Changing a nanobody against a phage head closure protein

The target is a phage head closure protein from Devosiaceae.

Target sequence: MRAGSLDRTIEIQTFSTTGTTPAGTPIEAWSKFATLRAAIVQSTAAEYLRGYGEGASTVMIFRTWWKSGVTADHRVRFDGRNFNIREIKELGRQQGMELRCEEVRT

The binder is a nanobody of 125 residues, which starts as: DVQLVESGGGLVQPGGSLRLSCAASGRTSSIGAMGWFRQAPGKEREFVVAIYSDGSTKDAVSLEGRFTISRDNAKNTVYLQINSLRPEDTAVYYCASGYSSNYLTAKFAERYAYWGQGTLVTVSS

Computed backbone of the complex, before any changes:
């Protein structure tokens, strides 16, 4: 995988407790886990929640350098859009990865 | 891909109990969580309870512990035990599965990749 082909930037986000209110209630939010250079390998429209009431959404495959600790518990933020990570494919021996993602539409 | 089939819905009287089943098939090795949601007529789909591959569970606080999830790993089946049924529990109950193991996001329906067709539970006299 060549570095020059990674012409986009994505943010990998984690969902966690980020603090508490004065009343002691946990504050839960998405926050940055990592920023990665990426290439878009594939972008297609798809429906991932059949019958749920959501419209068509984009499936994107992002190719990046390997980043330890990225899992399906994270999400990708790209171009103002949020994506659920559905599959992580390792490329080589931890040289790179492909993230198969589905857009969250609100 | 994963296919989910719910069963066990029906008509029950208030105060009764019901057990729903959700059988999973296909690529079940990729499941990090399975959960139950419900949708009453005219309302948004609501989180009920989820179970993770390590056996831990997360339930909706508003349901006051009346809903218990369990799993039979040999059958790739989860169960929802519903006790002390009330008329407001009338809904279509959906089984869902996803890849995430993060219990903080269990309540977010968009985190679940696969859904069953639903089973109707009606609570009336």
């Amino acid at each position: 995988m060549r570095a020059g082909s990674l012409d986009r930037t994505i943010e990998i986000q984690t969902f966690s407790t980020t603090g508490t209110t004065p009343a002691g209630t946990p504050i839960e939010a998405w926050s940055k886990f990592a920023t990665l250079r990426a290439a878009i390998v594939q972008s297609t429209a798809a429906e991932y929640l059949r019958g749920y009431g959501e419209g068509a959404s984009t499936v994107m495959i992002f190719r990046t350098w390997w980043k330890s600790g990225v899992t399906a518990d994270h999400r990708v933020r790209f171009d103002g859009r949020n994506f659920n990570i559905r599959e992580i494919k390792e490329l080589g021996r931890q040289q790179g990865m492909e993230l198969r993602c589905e857009e969250v539409r609100t | 891909d994963v296919q989910l089939v719910e069963s066990g819905g029906g008509l029950v009287q208030p105060g009764g109990s019901l057990r729903l089943s959700c059988a999973a098939s296909g690529r079940t090795s990729s499941i990090g969580a399975m959960g139950w949601f419900r949708q009453a007529p005219g309302k948004e789909r609501e989180f009920v309870v989820a179970i993770y591959s390590d056996g831990s569970t997360k339930d909706a606080v508003s349901l006051e512990g009346r809903f218990t999830i369990s799993r039979d790993n040999a059958k790739n089946t989860v169960y929802l035990q519903i006790n002390s049924l009330r008329p407001e529990d009338t809904a279509v109950y959906y089984c869902a599965s996803g890849y995430s193991s993060n219990y903080l996001t269990a309540k977010f329906a968009e985190r679940y990749a696969y859904w069953g067709q639903g089973t109707l539970v009606t609570v009336s006299s």

Numbering runs sequentially along each chain and follows no antibody scheme. The site spans several strands and loops of the target, offering aromatic surfaces at F15, W30 and Y52, acidic groups at E28 and D73, a polar N84 and a basic R86. The starting binder meets it almost entirely through CDR3, its third complementarity-determining loop. All structures and outcomes here are computed, so every gain or loss in binding is a prediction rather than a measurement.

Design 1. Problem: Does S101F/L104G/T105N strengthen binding to the target? Solution: No, predicted binding gets far weaker. In the starting CDR3, S101 makes a backbone hydrogen bond to target D73, L104 rests against target F15 and S16, and T105 also touches F15. The variant has no reliable bound arrangement. Losing the leucine side chain may strip away useful packing, but we cannot single out one of three simultaneous changes.

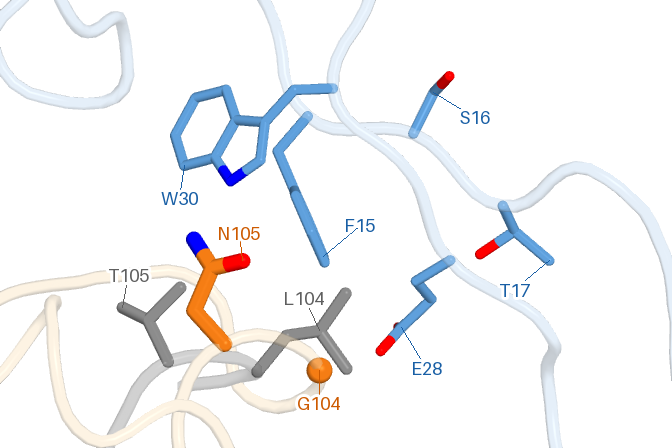
L104G and T105N near target F15, S16, T17, E28 and W30, with old side chains gray, new ones orange and target residues blue. Here and below, any dashes link polar atoms that lie close in one sampled model; the text counts only contacts that most of the models share.

Design 2. Problem: Should we worry that Y99F/K107S/E110N might wreck binding? Solution: Yes, binding is predicted to worsen greatly. Beforehand, binder Y99 lies against target R86, K107 forms a salt bridge with target E28, and E110 touches target V104 while its backbone bonds to target N84. The variant cannot be placed with confidence. Serine cannot keep the salt bridge, a plausible cost, though the other changes may contribute.

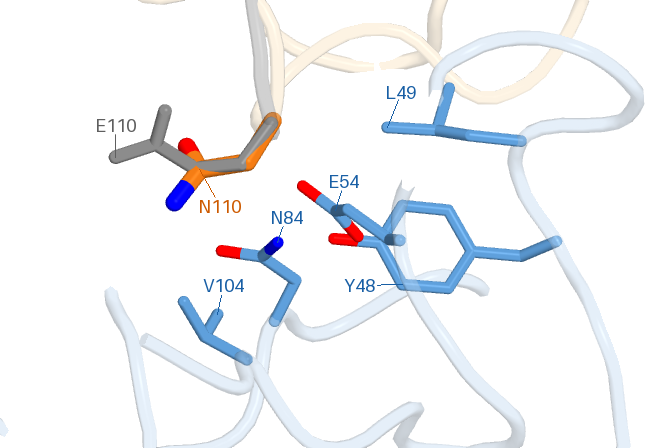
E110N, overlaid on the earlier design's pose, with target Y48, L49, E54, N84 and V104.

Design 3. Problem: Is S100R an improvement over the best design so far? Solution: No, it is a predicted step backward. S100 in CDR3 hydrogen-bonds to target D73, whereas arginine only grazes that residue. A positive charge near an aspartate sounds attractive, but the short hydroxyl side chain probably fits the available distance better.

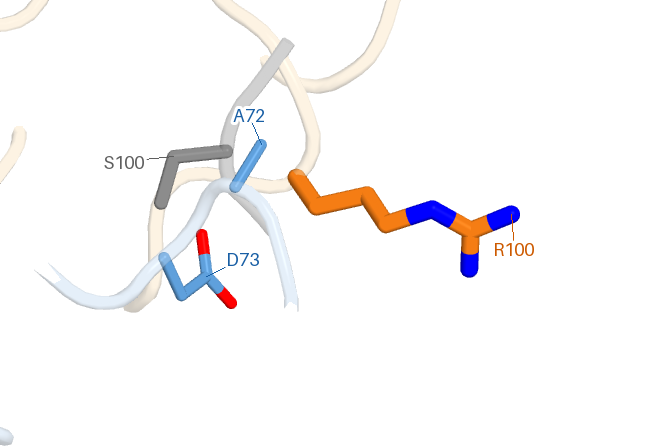
S100R beside target A72 and D73.

Design 4. Problem: Is F108V deleterious to binding? Solution: Yes, it is predicted to be severely deleterious. The ring of binder F108 lies against target F15, and with valine no dependable complex emerges. Valine is also hydrophobic, but it may be too short to reach the target's ring.

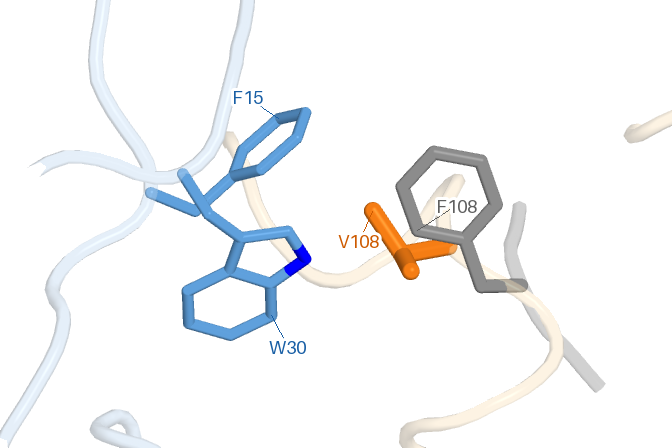
F108V with target F15 and W30.

Design 5. Problem: Does Y99F strengthen binding? Solution: No, predicted binding stays about the same, and the change is not kept. Both tyrosine and phenylalanine at this CDR3 position sit against target R86, which suggests that the ring supplies the contact and the hydroxyl adds little in this arrangement.

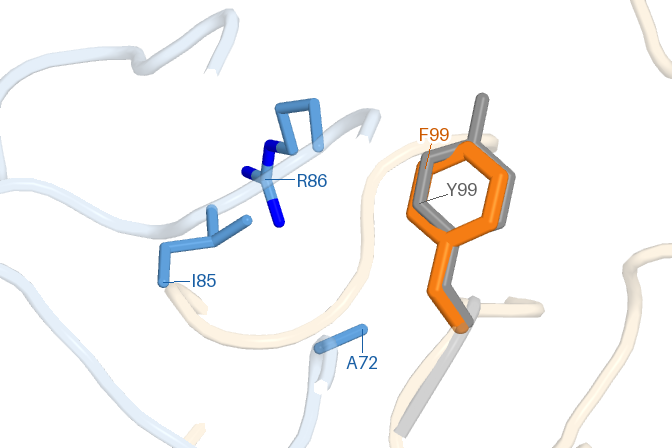
Y99F with target A72, I85 and R86.

Design 6. Problem: Is there reason to fear that L104I spoils binding? Solution: Yes, binding is expected to fall sharply. Binder L104 fits against target F15 and S16, while the isoleucine variant finds no trustworthy placement. The two side chains are the same size, but isoleucine branches closer to the backbone, so shape seems to matter here.

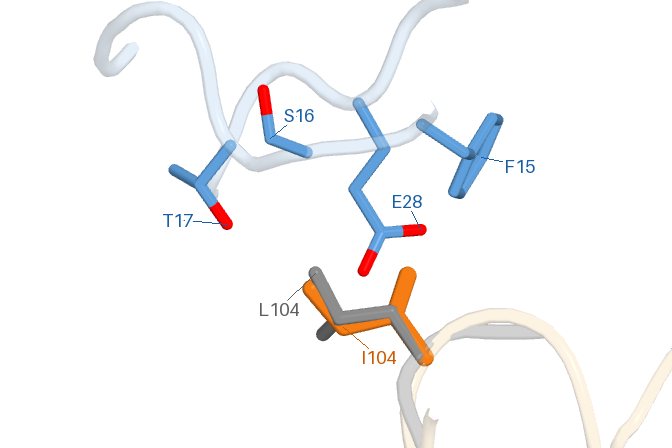
L104I near target F15, S16, T17 and E28.

Design 7. Problem: Does Y112F improve on the best design so far? Solution: No, it is a large step backward in predicted binding. Y112 in CDR3 only brushes target L49 and R86, yet removing its hydroxyl leaves the bound arrangement uncertain. Such faint contacts do not explain the loss. The hydroxyl may help hold the binder's own loop in shape.

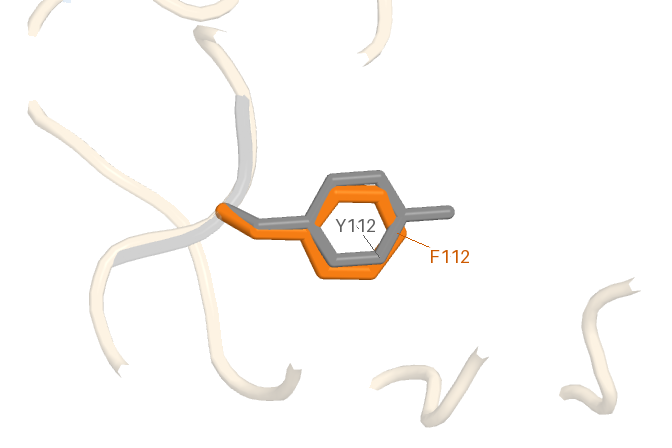
Y112F, overlaid on the earlier design's pose, with no target residue near enough to draw.

Design 8. Problem: Is F108R harmful to binding? Solution: Yes, the predicted harm is large. Binder F108 offers target F15 a nonpolar surface, and the arginine variant yields no convincing complex. Arginine has the length that valine lacks, but it ends in a charge. The position probably needs both reach and hydrophobic character.

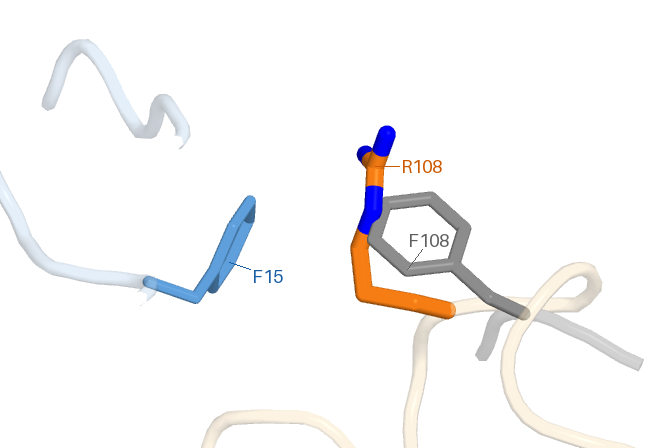
F108R beside target F15.

Design 9. Problem: Does L104F tighten the binder's hold on the target? Solution: No, modelled binding becomes much weaker. Leucine's fit against target F15 and S16 gives way to a complex too uncertain to interpret. Since both a larger ring and a differently branched isomer fare badly, hydrophobicity alone appears insufficient at this spot.

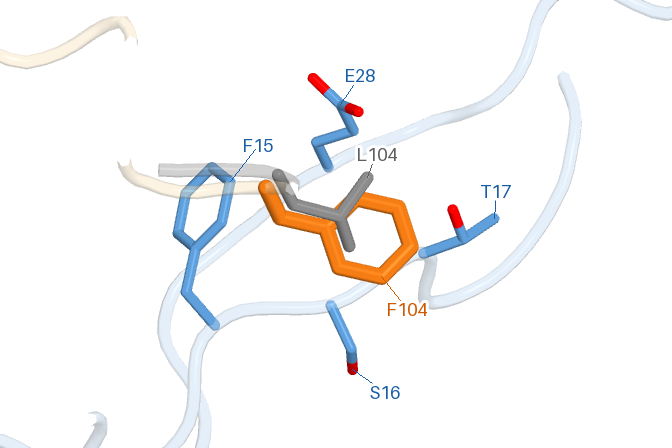
L104F near target F15, S16, T17 and E28.

Design 10. Problem: Should we be concerned that T105W might ruin binding? Solution: Yes, binding is predicted to be far worse. The small T105 in CDR3 nestles against target F15, and the tryptophan variant has no well-defined position on the target. Binder L104 and F108 already share that ring, so there may be no room for a bulky indole.

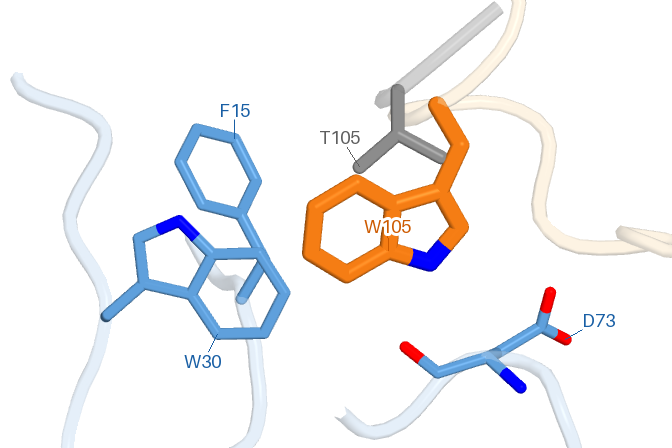
T105W with target F15, W30 and D73.

Design 11. Problem: Is Y112L an advance on the best design so far? Solution: No, it is a major predicted setback. Binder Y112 makes only glancing contact with target L49 and R86, but with leucine the binder cannot be reliably placed. Again the contacts give no explanation. The results with phenylalanine and leucine both fit a structural role for the whole tyrosine.

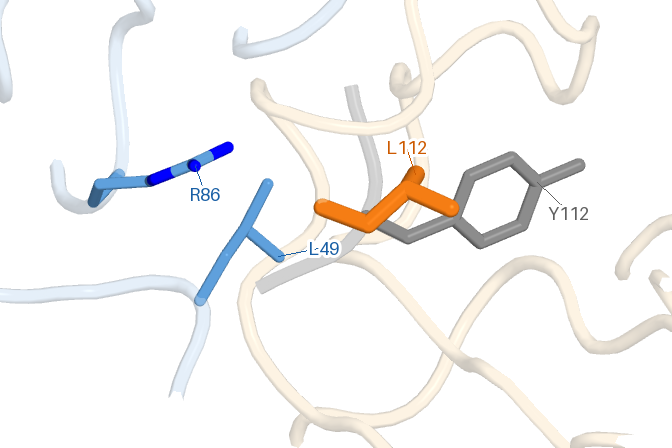
Y112L, overlaid on the earlier design's pose, with target L49 and R86.

Design 12. Problem: Is G98S deleterious to binding? Solution: No, it is predicted to be advantageous, and it is carried forward. Neither glycine nor serine at this position near the start of CDR3 keeps a contact with the target, so any explanation is indirect. Serine allows the backbone less freedom and may steady the loop.

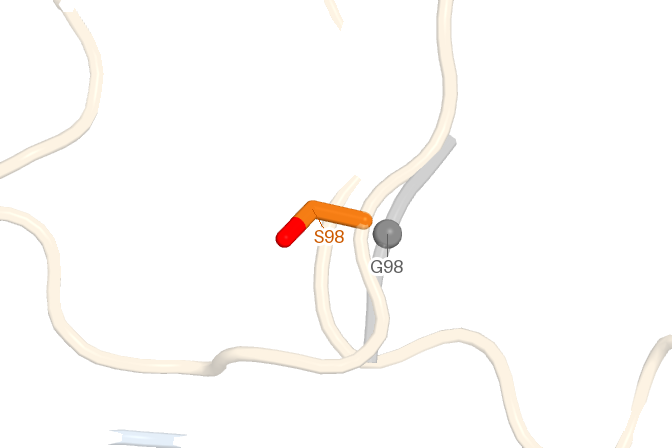
G98S, with no target residue near enough to draw.

Design 13. Problem: With G98S in place, does Y99F strengthen binding? Solution: No, computed binding is again about the same, so tyrosine stays. Either ring still leans on target R86. The new serine next door does not appear to alter what this position needs.

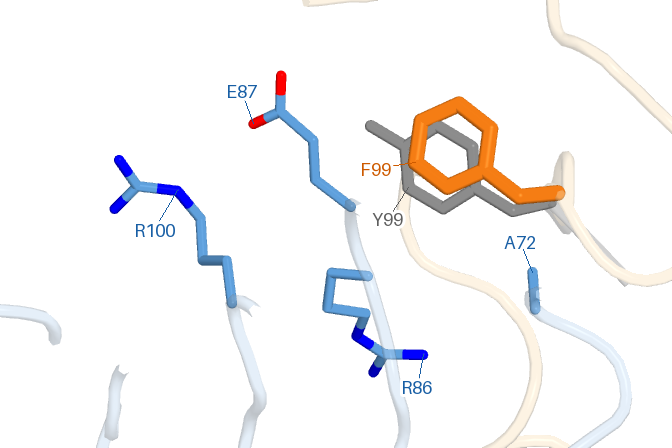
Y99F with target A72, R86, E87 and R100.

Design 14. Problem: Should we worry that Y52L in the binder might wreck binding? Solution: No, it is predicted to enhance binding, and it joins G98S in the best design so far. This residue lies in CDR2 and is distinct from the target's Y52. It has no lasting target contact as either tyrosine or leucine, so contacts do not account for the gain. A smaller side chain might let the binder's loops settle differently.

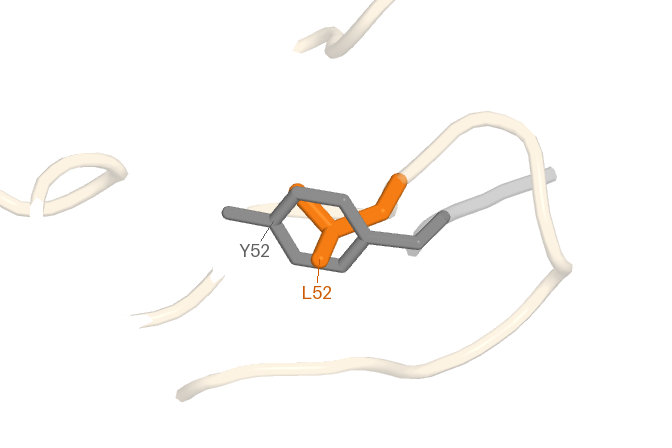
Binder Y52L, with no target residue near enough to draw.

Design 15. Problem: Is S101R an improvement over the best design so far? Solution: No, it is predicted to be on par, and serine stays. Both residues hydrogen-bond to target D73 through the binder's backbone. That bond needs no particular side chain, which may be why arginine is tolerated here although it is costly at position 100.

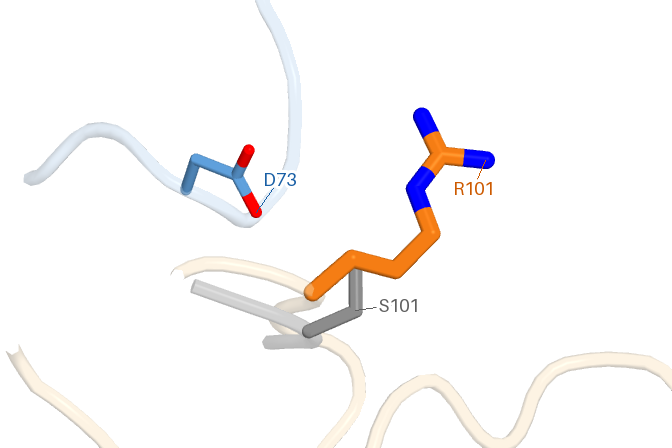
S101R beside target D73.

Design 16. Problem: Is N102D/F108L/A113N detrimental to binding? Solution: No, the combination is predicted to be beneficial, and all three CDR3 changes are kept. Binder A113 scarcely reaches target E102, whereas N113 hydrogen-bonds to target N84, to the backbone of target E103 and, through its own backbone, to target R105. L108 preserves the contact with target F15, consistent with a need for nonpolar reach. D102 lies against target D73 as N102 does, but brings two negative charges together. The binder also shifts on the target. Its Y99 gains packing and a hydrogen bond with target E102, while its R27 in CDR1 loses a salt bridge with target E87 and ends up near the positive target R86. The new hydrogen bonds may outweigh these repulsions, but no change is tested alone, so none can claim the credit.

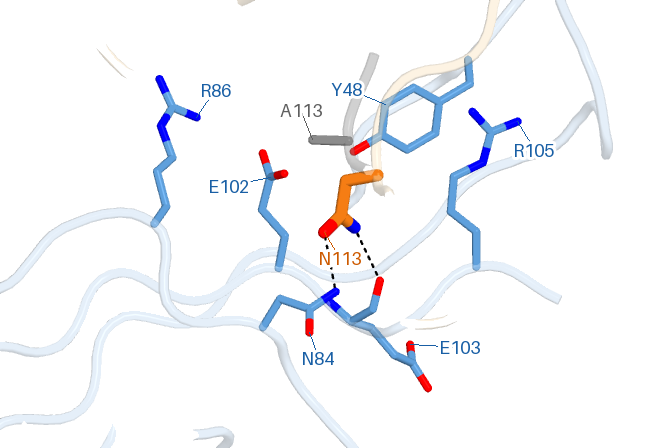
A113N with target Y48, N84, R86, E102, E103 and R105.

The best design overall is Y52L/G98S/N102D/F108L/A113N. It is predicted to bind far better than the start, and its interface is modelled with confidence.

Final sequence: DVQLVESGGGLVQPGGSLRLSCAASGRTSSIGAMGWFRQAPGKEREFVVAILSDGSTKDAVSLEGRFTISRDNAKNTVYLQINSLRPEDTAVYYCASSYSSDYLTAKLAERYNYWGQGTLVTVSS

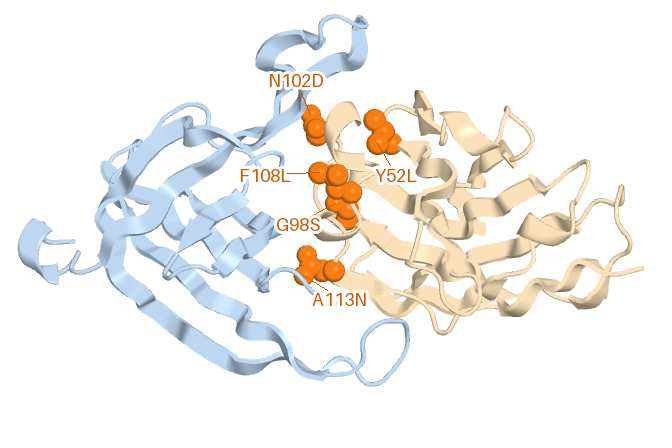
The whole final complex, with the target pale blue, the binder pale orange and side chains that differ from the start as orange spheres.

What, then, does this target want from a binder? The predictions favor a closely fitted CDR3 cluster around target F15: leucine at 104, a compact threonine at 105, and phenylalanine or, at least in the final combination, leucine at 108. Beside target D73 they favor serine at binder position 100, while 101 bonds through its backbone and also accepts arginine. Against target R86, either tested ring serves at binder position 99, although phenylalanine is untested once Y99 gains its hydrogen bond to target E102.

The favored design also has a broad polar network. Binder K107 and E110 form salt bridges with target E28 and R75, respectively. Binder R111 rests on target W30 and bonds to target N84 and the backbone of A72, D73 and H74, while binder N113 links target N84, E103 and R105. Framework residues R45, Y94, W115 and G116 gather around target Y52. None of these binder positions is tested on its own.

Among positions with little or no target contact, the predictions favor leucine at 52, serine at 98 and keeping tyrosine at 112. They argue against isoleucine or phenylalanine at 104, tryptophan's bulk at 105, a short or charged side chain at 108, and arginine at 100.